# Reviewing a nanobody against the small subunit of assimilatory nitrite reductase

An arginine on a helix is the most distinctive residue of this site, offering a charged tip and a long stem among strands and loops rich in small and aliphatic residues. The target is the small subunit of assimilatory nitrite reductase (NAD(P)H) from Gammaproteobacteria. All structures and binding changes described here are computational predictions, not experimental observations.

Target sequence: MAWTSVCKINDILPNAGAAALLGDTQVAIFRVQDQFFALSNRDPFSQANVLSRGIVGSLDGKLVVASPIYKQHFTLDGGQCLEDPDVSIPHYAVRVDGDAVQISLSAE

Starting nanobody: QVQLVETGGGLVQPGGSLRLSCTASGYTAEFHSDNWVRQAPGKGLEWLSGIFVDIGITYYVDSVKGRFTISRDNAKNTLYLQMNSLQPDDTAVYFCARKEMGGTGGGGYDYWGQGTQVTVSS

Folding the sequences together gives this model.
């Protein structure tokens, strides 16, 4: 499992998101308190790389991001769309090593 | 454009209380999160608390949990921070900050207030 350092913990403020490019993959990274989550940055409904600009929240007891285009909600831990059970987006493993936020594009 | 203005800072003795207000004016996006952040002398920014406006859920950093309460009056577009049991190490400039849907994707917040000074001293 290959880990790429993408930023430091405090480069992303709580409840905020940022985009990073890992190879050819654009990843949206979200922070909730001290936890980090990584999803594909591509909104499958609009085809635009915009999820890092969404709003992090909680819906039905799950942490989610609301996409800025059509406001669908994707779970942070699995990339599942709440409005359409047939739609999901890739999610990626994230860890904190010291002060570094690291992402692995490899399957779990 | 959103403009955020904090009020309610000041000098207070240890153990005292203050209520900070942050009034937003201008266009307000339908979905946003509002946050309180402070900066103590010689230190970096410390996030304290946030509220997600679409669902009303509140979050706190552990060091203020139980002492600080975030709330919001949606009719006045005003964010509050009730601060109780203040200690000298709570001395800082306190900022309100807003993350709007569709705003920055750079890991920060879209709008910041000017800050209000809170000083806890005998």
């Amino acid at each position: 499992m290959a880990w790429t350092s993408v930023c430091k913990i405090n480069d992303i403020l709580p409840n905020a998101g940022a985009a990073a490019l890992l190879g050819d993959t654009q990843v949206a990274i979200f922070r909730v308190q001290d936890q980090f989550f990584a999803l594909s940055n591509r909104d499958p409904f609009s085809q635009a790389n915009v999820l890092s600009r969404g709003i992090v929240g909680s819906l039905d007891g799950k942490l989610v991001v609301a996409s800025p285009i059509y406001k669908q909600h994707f779970t942070l831990d699995g990339g599942q769309c709440l409005e359409d059970p047939d739609v999901s987006i890739p999610h990626y493993a994230v860890r904190v090593d010291g002060d570094a936020v690291q992402i692995s594009l490899s399957a779990e | 454009q959103v403009q955020l203005v904090e009020t309610g800072g000041g000098l207070v003795q240890p153990g005292g209380s203050l209520r900070l207000s942050c009034t937003a004016s201008g266009y307000t996006a339908e979905f946003h999160s509002d946050n309180w952040v402070r900066q103590a002398p010689g230190k970096g920014l410390e996030w304290l608390s946030g509220i997600f406006v679409d669902i009303g859920i509140t979050y706190y950093v552990d060091s203020v949990k139980g002492r600080f309460t975030i709330s919001r009056d949606n009719a006045k577009n005003t964010l509050y921070l009730q601060m109780n049991s203040l200690q000298p190490d709570d001395t800082a400039v306190y900022f309100c900050a807003r993350k709007e849907m569709g705003g920055t994707g750079g890991g920060g917040y879209d709008y910041w207030g000017q800050g209000t000074q809170v000083t806890v001293s005998s």

Numbering is sequential along each chain and follows no antibody scheme. Initially, the binder's CDR3 makes backbone hydrogen bonds with target Leu13, Gly17, Ala19 and Arg53. CDR2 lies against the target strand around Gly57, and CDR1 meets target Lys71. Each round modifies the parent sequence, meaning the best design so far.

## Round 1: tyrosine 109 to arginine

Tyr109, in the binder's CDR3, rests on target Leu13 and hydrogen bonds to the backbone of Pro14. With arginine, the design ranks far lower and is set aside. No reliable pose emerges, but a flexible, charged side chain is probably a poor replacement for a ring against leucine.

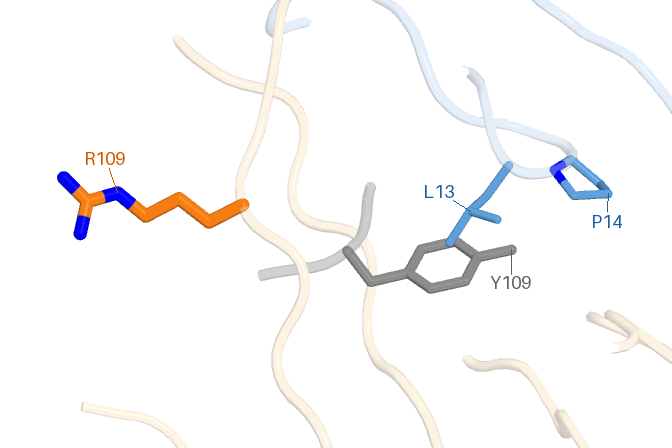
Tyrosine 109 to arginine, overlaid on the parent's pose, with the old side chain gray, the new one orange and target Leu13 and Pro14 blue. Each close-up shows one of several predicted models, with close polar atoms joined by dashes; the text counts only contacts that most of the models share.

## Round 2: glycine 103 to asparagine, glycine 108 to threonine

In CDR3, Gly103 grazes target Arg53, while Gly108 grazes target Leu13 and Ala16. Computed binding goes down, so both glycines stay. The variant's placement is uncertain. The loop may need glycine's flexibility at one or both positions.

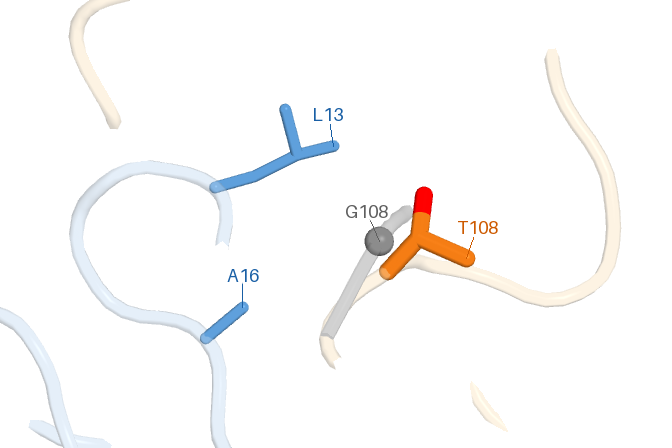
Glycine 108 to threonine, beside target Leu13 and Ala16.

## Round 3: phenylalanine 31 to tyrosine

Phe31 of CDR1 leans against target Lys71. The tyrosine variant ranks higher and becomes the parent sequence. Its ring lies on target Ala66, and neighbouring binder Glu30 gains a salt bridge with Lys71. The hydroxyl may favor a ring position that lets these charges pair.

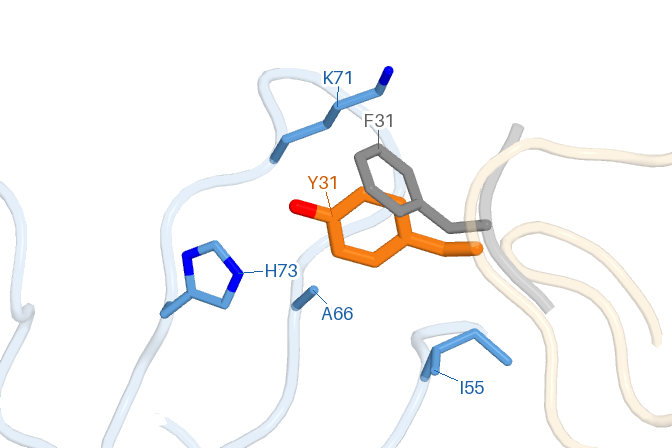
Phenylalanine 31 to tyrosine, among target Ile55, Ala66, Lys71 and His73.

## Round 4: lysine 99 to glutamate, glycine 105 to tyrosine

Binder Lys99 lightly contacts target Gly17 and Arg53 through Ile55, and binder Gly105 shares a backbone hydrogen bond with target Ala19. The pair ranks far lower and is dropped. Without a dependable pose, the charge reversal, the added bulk or both could be responsible.

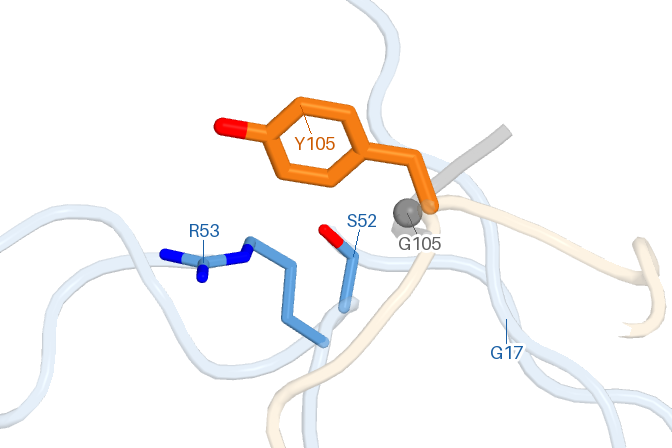
Glycine 105 to tyrosine, overlaid on the parent's pose near target Gly17, Ser52 and Arg53.

## Round 5: tyrosine 109 to phenylalanine

This substitution removes the hydroxyl that links binder Tyr109 to the backbone of target Pro14. Computed binding goes down sharply, and tyrosine stays. The ring still meets target Leu13, but the hydrogen bond is gone, and binder Met101 loses contact with target Lys71. The hydroxyl probably anchors CDR3 in a way that packing alone cannot.

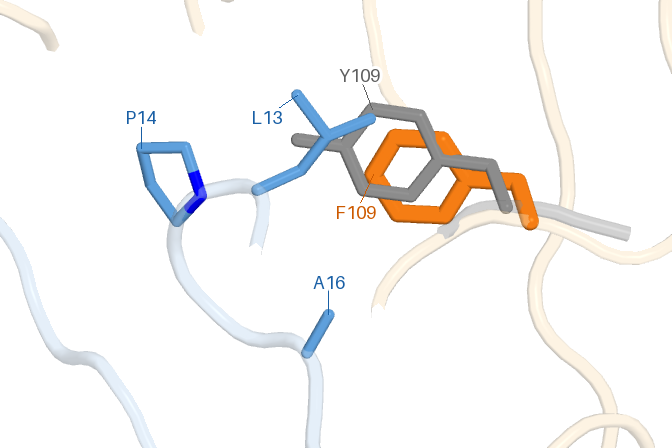
Tyrosine 109 to phenylalanine, with target Leu13, Pro14 and Ala16.

## Round 6: methionine 101 to glutamate, glycine 107 to isoleucine

Binder Met101 nestles among target Gly54, Ile55, Ala66, Pro68 and Lys71, while binder Gly107 bonds backbone to backbone with target Leu13 and Gly17. The variant ranks far below the parent sequence and is discarded. Its pose is unresolved. A charge in a largely nonpolar patch and crowding at the backbone pairing are both plausible causes.

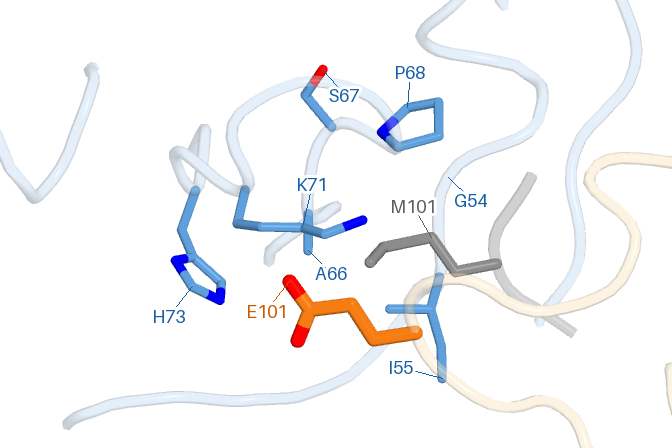
Methionine 101 to glutamate, facing target Ile55, Ala66, Pro68 and Lys71.

## Round 7: asparagine 35 to valine

Asn35 of CDR1 only brushes target Pro14 and Asn15. Computed binding goes down steeply with valine, so asparagine remains. The variant cannot be placed reliably, and such light contacts do not explain the loss. Asparagine may help support the binder's own loops.

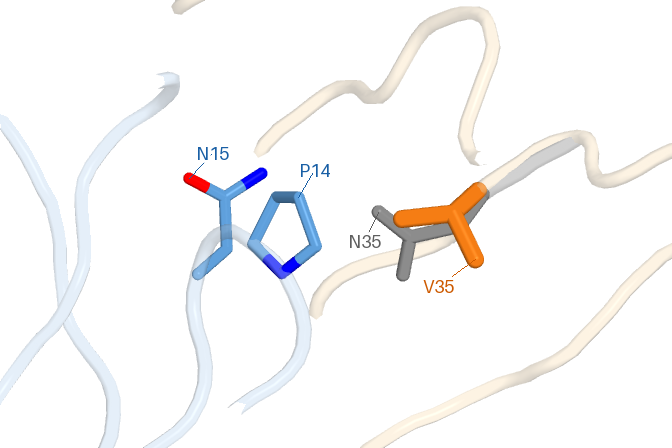
Asparagine 35 to valine, overlaid on the parent's pose beside target Pro14 and Asn15.

## Round 8: phenylalanine 52 to isoleucine, glycine 105 to alanine

Phe52 of CDR2 covers target Asn15, Val56 and Gly57, and binder Gly105 pairs with the backbone of target Ala19. This design ranks higher, and both substitutions enter the parent sequence.

Ile52 makes only light contacts, while Ala105 keeps the backbone bond and adds packing against target Arg53. Binder Met101 trades target Lys71 for Ser67. A methyl group against the arginine plausibly helps, although neither substitution can be credited separately.

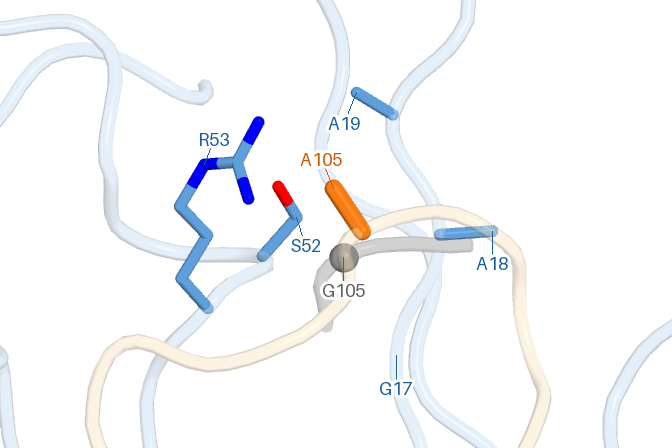
Glycine 105 to alanine, near target Ala19, Ser52 and Arg53.

## Round 9: glycine 107 to isoleucine

Binder Gly107, the backbone partner of target Leu13 and Gly17, now changes alone. The result ranks far lower and is not kept. No trustworthy pose is found, and a branched side chain probably cannot fit where the backbones approach so closely.

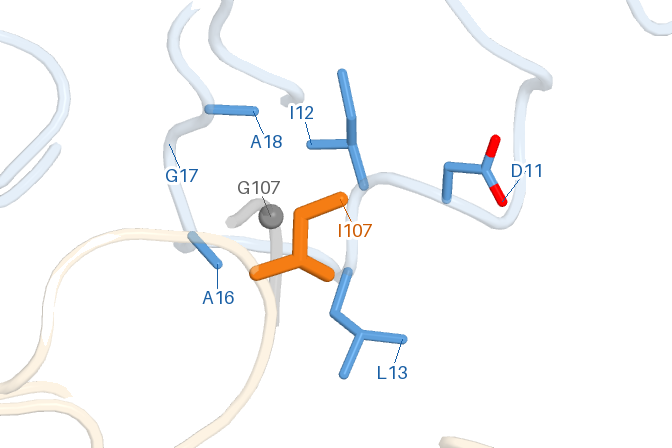
Glycine 107 to isoleucine, against target Asp11, Leu13 and Gly17.

## Round 10: isoleucine 55 to serine, methionine 101 to tyrosine

The binder's Ile55 sits on target Gly57 and Ser58. Its Met101 contacts the target's Gly54, Ile55 and Ala66 through Pro68. Computed binding goes down by a wide margin, leaving the parent sequence unchanged.

Ser55 hardly reaches target Ser58, whereas Tyr101 packs broadly and hydrogen bonds to the backbones of target Ser67 and Pro68. Lost CDR2 packing may outweigh those bonds, or the rigid ring may fit less comfortably than methionine.

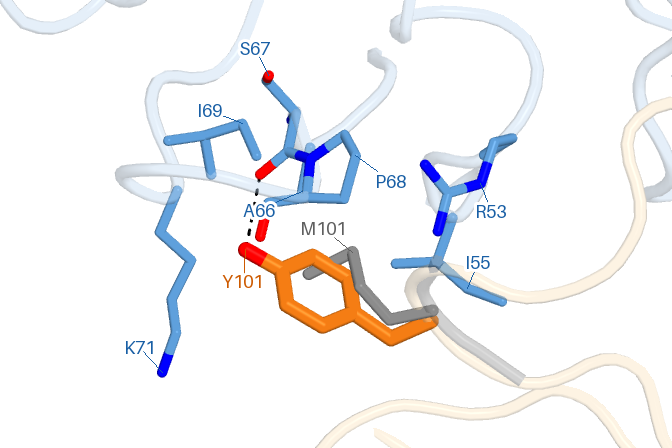
Methionine 101 to tyrosine, among target Ile55, Ser67, Pro68 and Lys71.

## Round 11: glycine 103 to tryptophan, tyrosine 109 to valine

The backbone of binder Gly103 now hydrogen bonds to target Arg53, and binder Tyr109 holds target Leu13 and Pro14. Ranking far lower, the variant is dropped. It has no convincing pose. Losing the tyrosine could suffice, judging by earlier rounds, so tryptophan's effect is unknown.

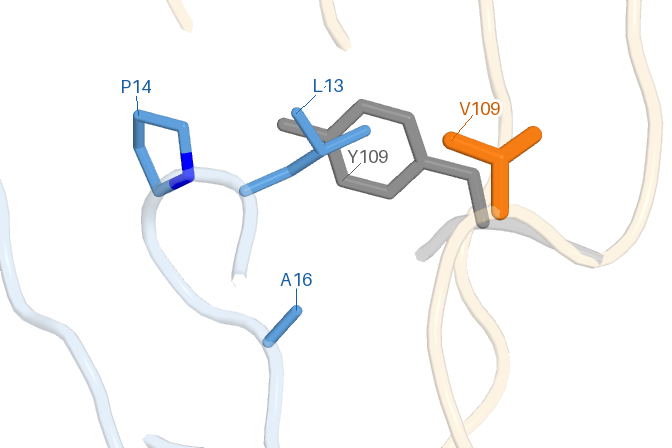
Tyrosine 109 to valine, overlaid on the parent's pose by target Leu13, Pro14 and Ala16.

## Round 12: isoleucine 52 to threonine

Binder Ile52 skims target Asn15 and Ile55 through Gly57. Computed binding goes up, and threonine joins the parent sequence.

Thr52 hydrogen bonds to the backbone of target Val56. Binder Ile55 exchanges its packing on target Ser58 for a backbone hydrogen bond and reaches Leu59, while binder Ile57 settles on target Gly57. Binder Met101 loses target Gly54 and Ser67. A small polar side chain seems to suit the exposed backbone here, letting CDR2 align with the strand.

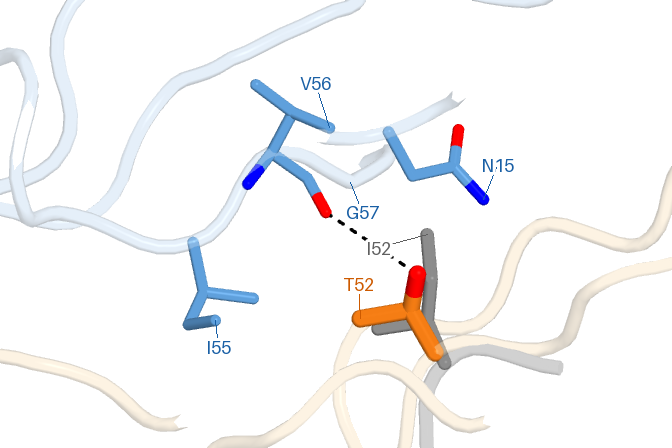
Isoleucine 52 to threonine, beside target Asn15, Ile55, Val56 and Gly57.

## Round 13: lysine 99 to glutamate

Binder Lys99 now lies against target Ala16 and Ile55. With glutamate alone, the design ranks far lower, so lysine is retained. The pose is uncertain, but the shorter acid probably loses nonpolar packing and brings an unsuitable charge. This substitution could also account for round 4.

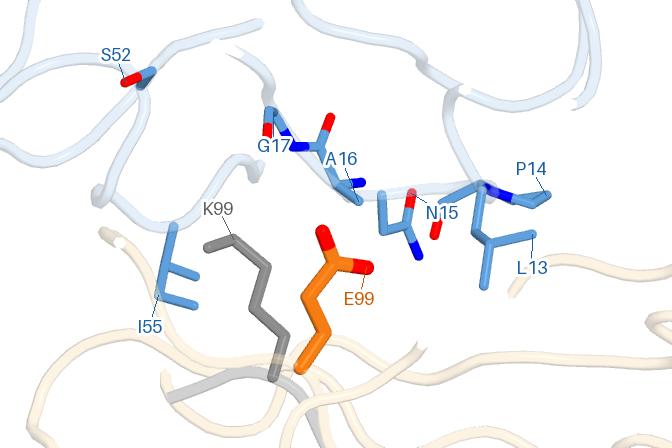
Lysine 99 to glutamate, overlaid on the parent's pose near target Ala16, Gly17 and Ile55.

## Round 14: threonine 104 to isoleucine

Thr104 of CDR3 makes glancing contact with target Gly17, Ser52 and Arg53. Computed binding goes down, and threonine stays. Isoleucine touches the same residues just as lightly, while binder Ala105 gains target Ser52 and binder Lys99 loses target Ala16. These shifts offer no clear explanation.

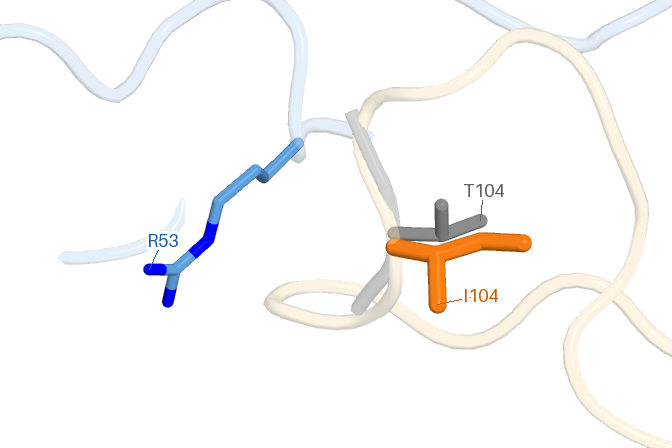
Threonine 104 to isoleucine, next to target Arg53.

## Round 15: tyrosine 109 to proline

Proline replaces the binder side chain that spans target Leu13 and the Pro14 backbone. The design ranks far lower and is set aside. Pro109 scarcely reaches Leu13, and binder Asn35 and Trp47 now contact that leucine, with Trp47 also bonding to the backbone of target Asn10. Binder Tyr59, Lys99 and Gly103 lose contacts, suggesting that the whole nanobody shifts without its anchor.

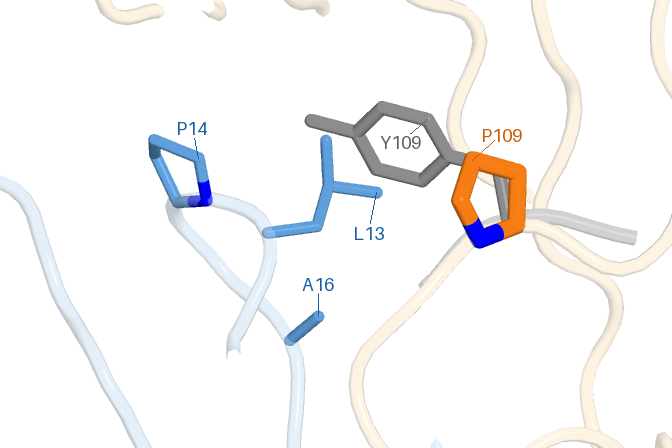
Tyrosine 109 to proline, with target Leu13, Pro14 and Ala16.

## Round 16: glycine 107 to serine

Serine adds a small side chain where binder Gly107 pairs with target Leu13 and Gly17. Computed binding goes down greatly, so glycine remains. No pose is well supported. Apparently even serine is too large, or the backbone needs a conformation that favors glycine.

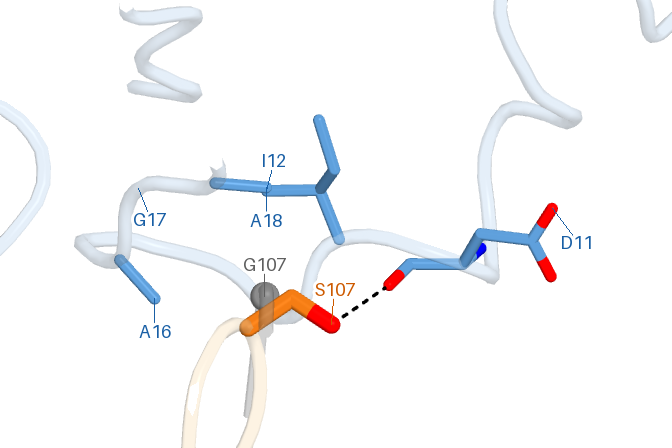
Glycine 107 to serine, near target Asp11, Ile12 and Gly17.

## Round 17: glycine 106 to tyrosine, glycine 107 to asparagine

Binder Gly106 brushes target Asp11, Gly17 and Ala18, beside Gly107's bonds to target Leu13 and Gly17. The pair ranks far lower and is not carried forward.

Tyr106 finds no lasting contact. Asn107 keeps the Leu13 bond and engages target Asp11, but loses the Gly17 bond, and binder Ala105 lets go of target Ala19 and Arg53. The loop appears displaced, consistent with a need for glycine at 107.

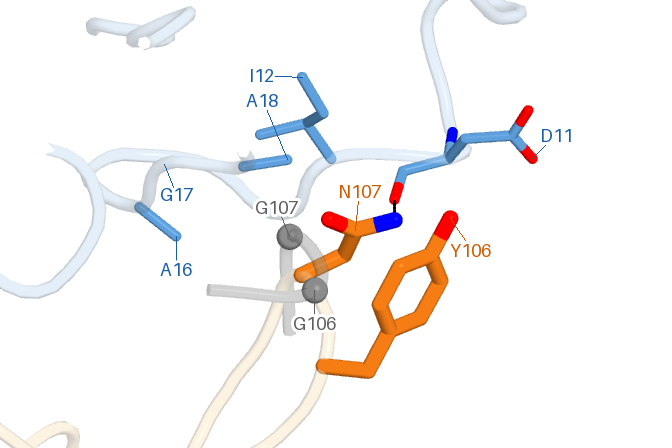
Glycine 106 to tyrosine and glycine 107 to asparagine, by target Asp11, Gly17 and Ala18.

## Round 18: glutamate 100 to lysine, alanine 105 to leucine

Binder Glu100 grazes target Arg53 and Ile55, while binder Ala105 bonds to target Ala19 and rests on Arg53. Computed binding goes down heavily, and the parent sequence stands. Lys100 keeps the same faint contacts, but Leu105 has no stable partner. Leucine is probably too bulky for the backbone pairing, though the charge reversal may contribute.

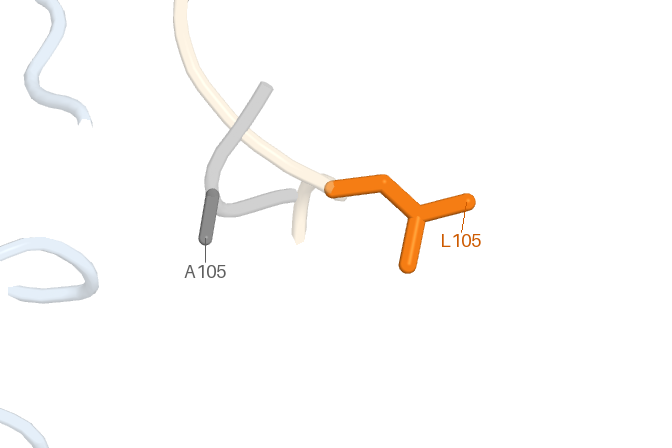
Alanine 105 to leucine, with the parent overlaid on the new pose and no target residue close enough to draw.

## What this target wants from a binder

The best design is that of round 12, which ranks far higher than the start and has a confidently predicted interface. Its net substitutions are phenylalanine 31 to tyrosine, phenylalanine 52 to threonine and glycine 105 to alanine.

Final nanobody: QVQLVETGGGLVQPGGSLRLSCTASGYTAEYHSDNWVRQAPGKGLEWLSGITVDIGITYYVDSVKGRFTISRDNAKNTLYLQMNSLQPDDTAVYFCARKEMGGTAGGGYDYWGQGTQVTVSS

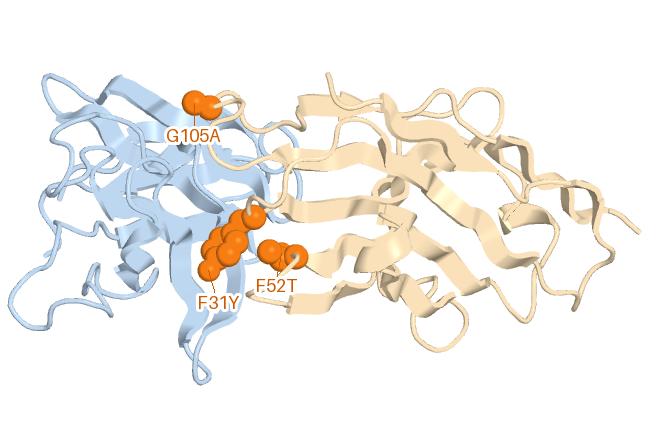
The final complex, with the target pale blue, the binder pale orange and side chains that differ from the start as orange spheres.

The predictions favor a CDR3 that lies close against the target's backbone. That means glycine at 107 for target Leu13 and Gly17, and a small residue such as alanine at 105 for target Ala19 and Arg53. Position 109 calls for tyrosine, with its ring on target Leu13 and its hydroxyl at the Pro14 backbone. Binder Lys99 and Met101 lay long, flexible side chains against target Ile55, although methionine is never tested alone.

Outside CDR3, the predictions favor hydroxyl groups with a partner. Binder Thr52 bonds to the backbone of target Val56, while binder Ile55 and Ile57 cover the adjoining strand. In the final complex, binder Tyr31 packs against target Ile55, Ala66 and Lys71 and hydrogen bonds to His73.

For predicted binding, the changes to avoid are a side chain at 107, loss of the tyrosine at 109, an acid at 99 and probably bulk in the glycine-rich stretch of CDR3. Binder Asn35 and Thr104 are also best kept, since nonpolar replacements rank lower even though both residues make little contact with the target.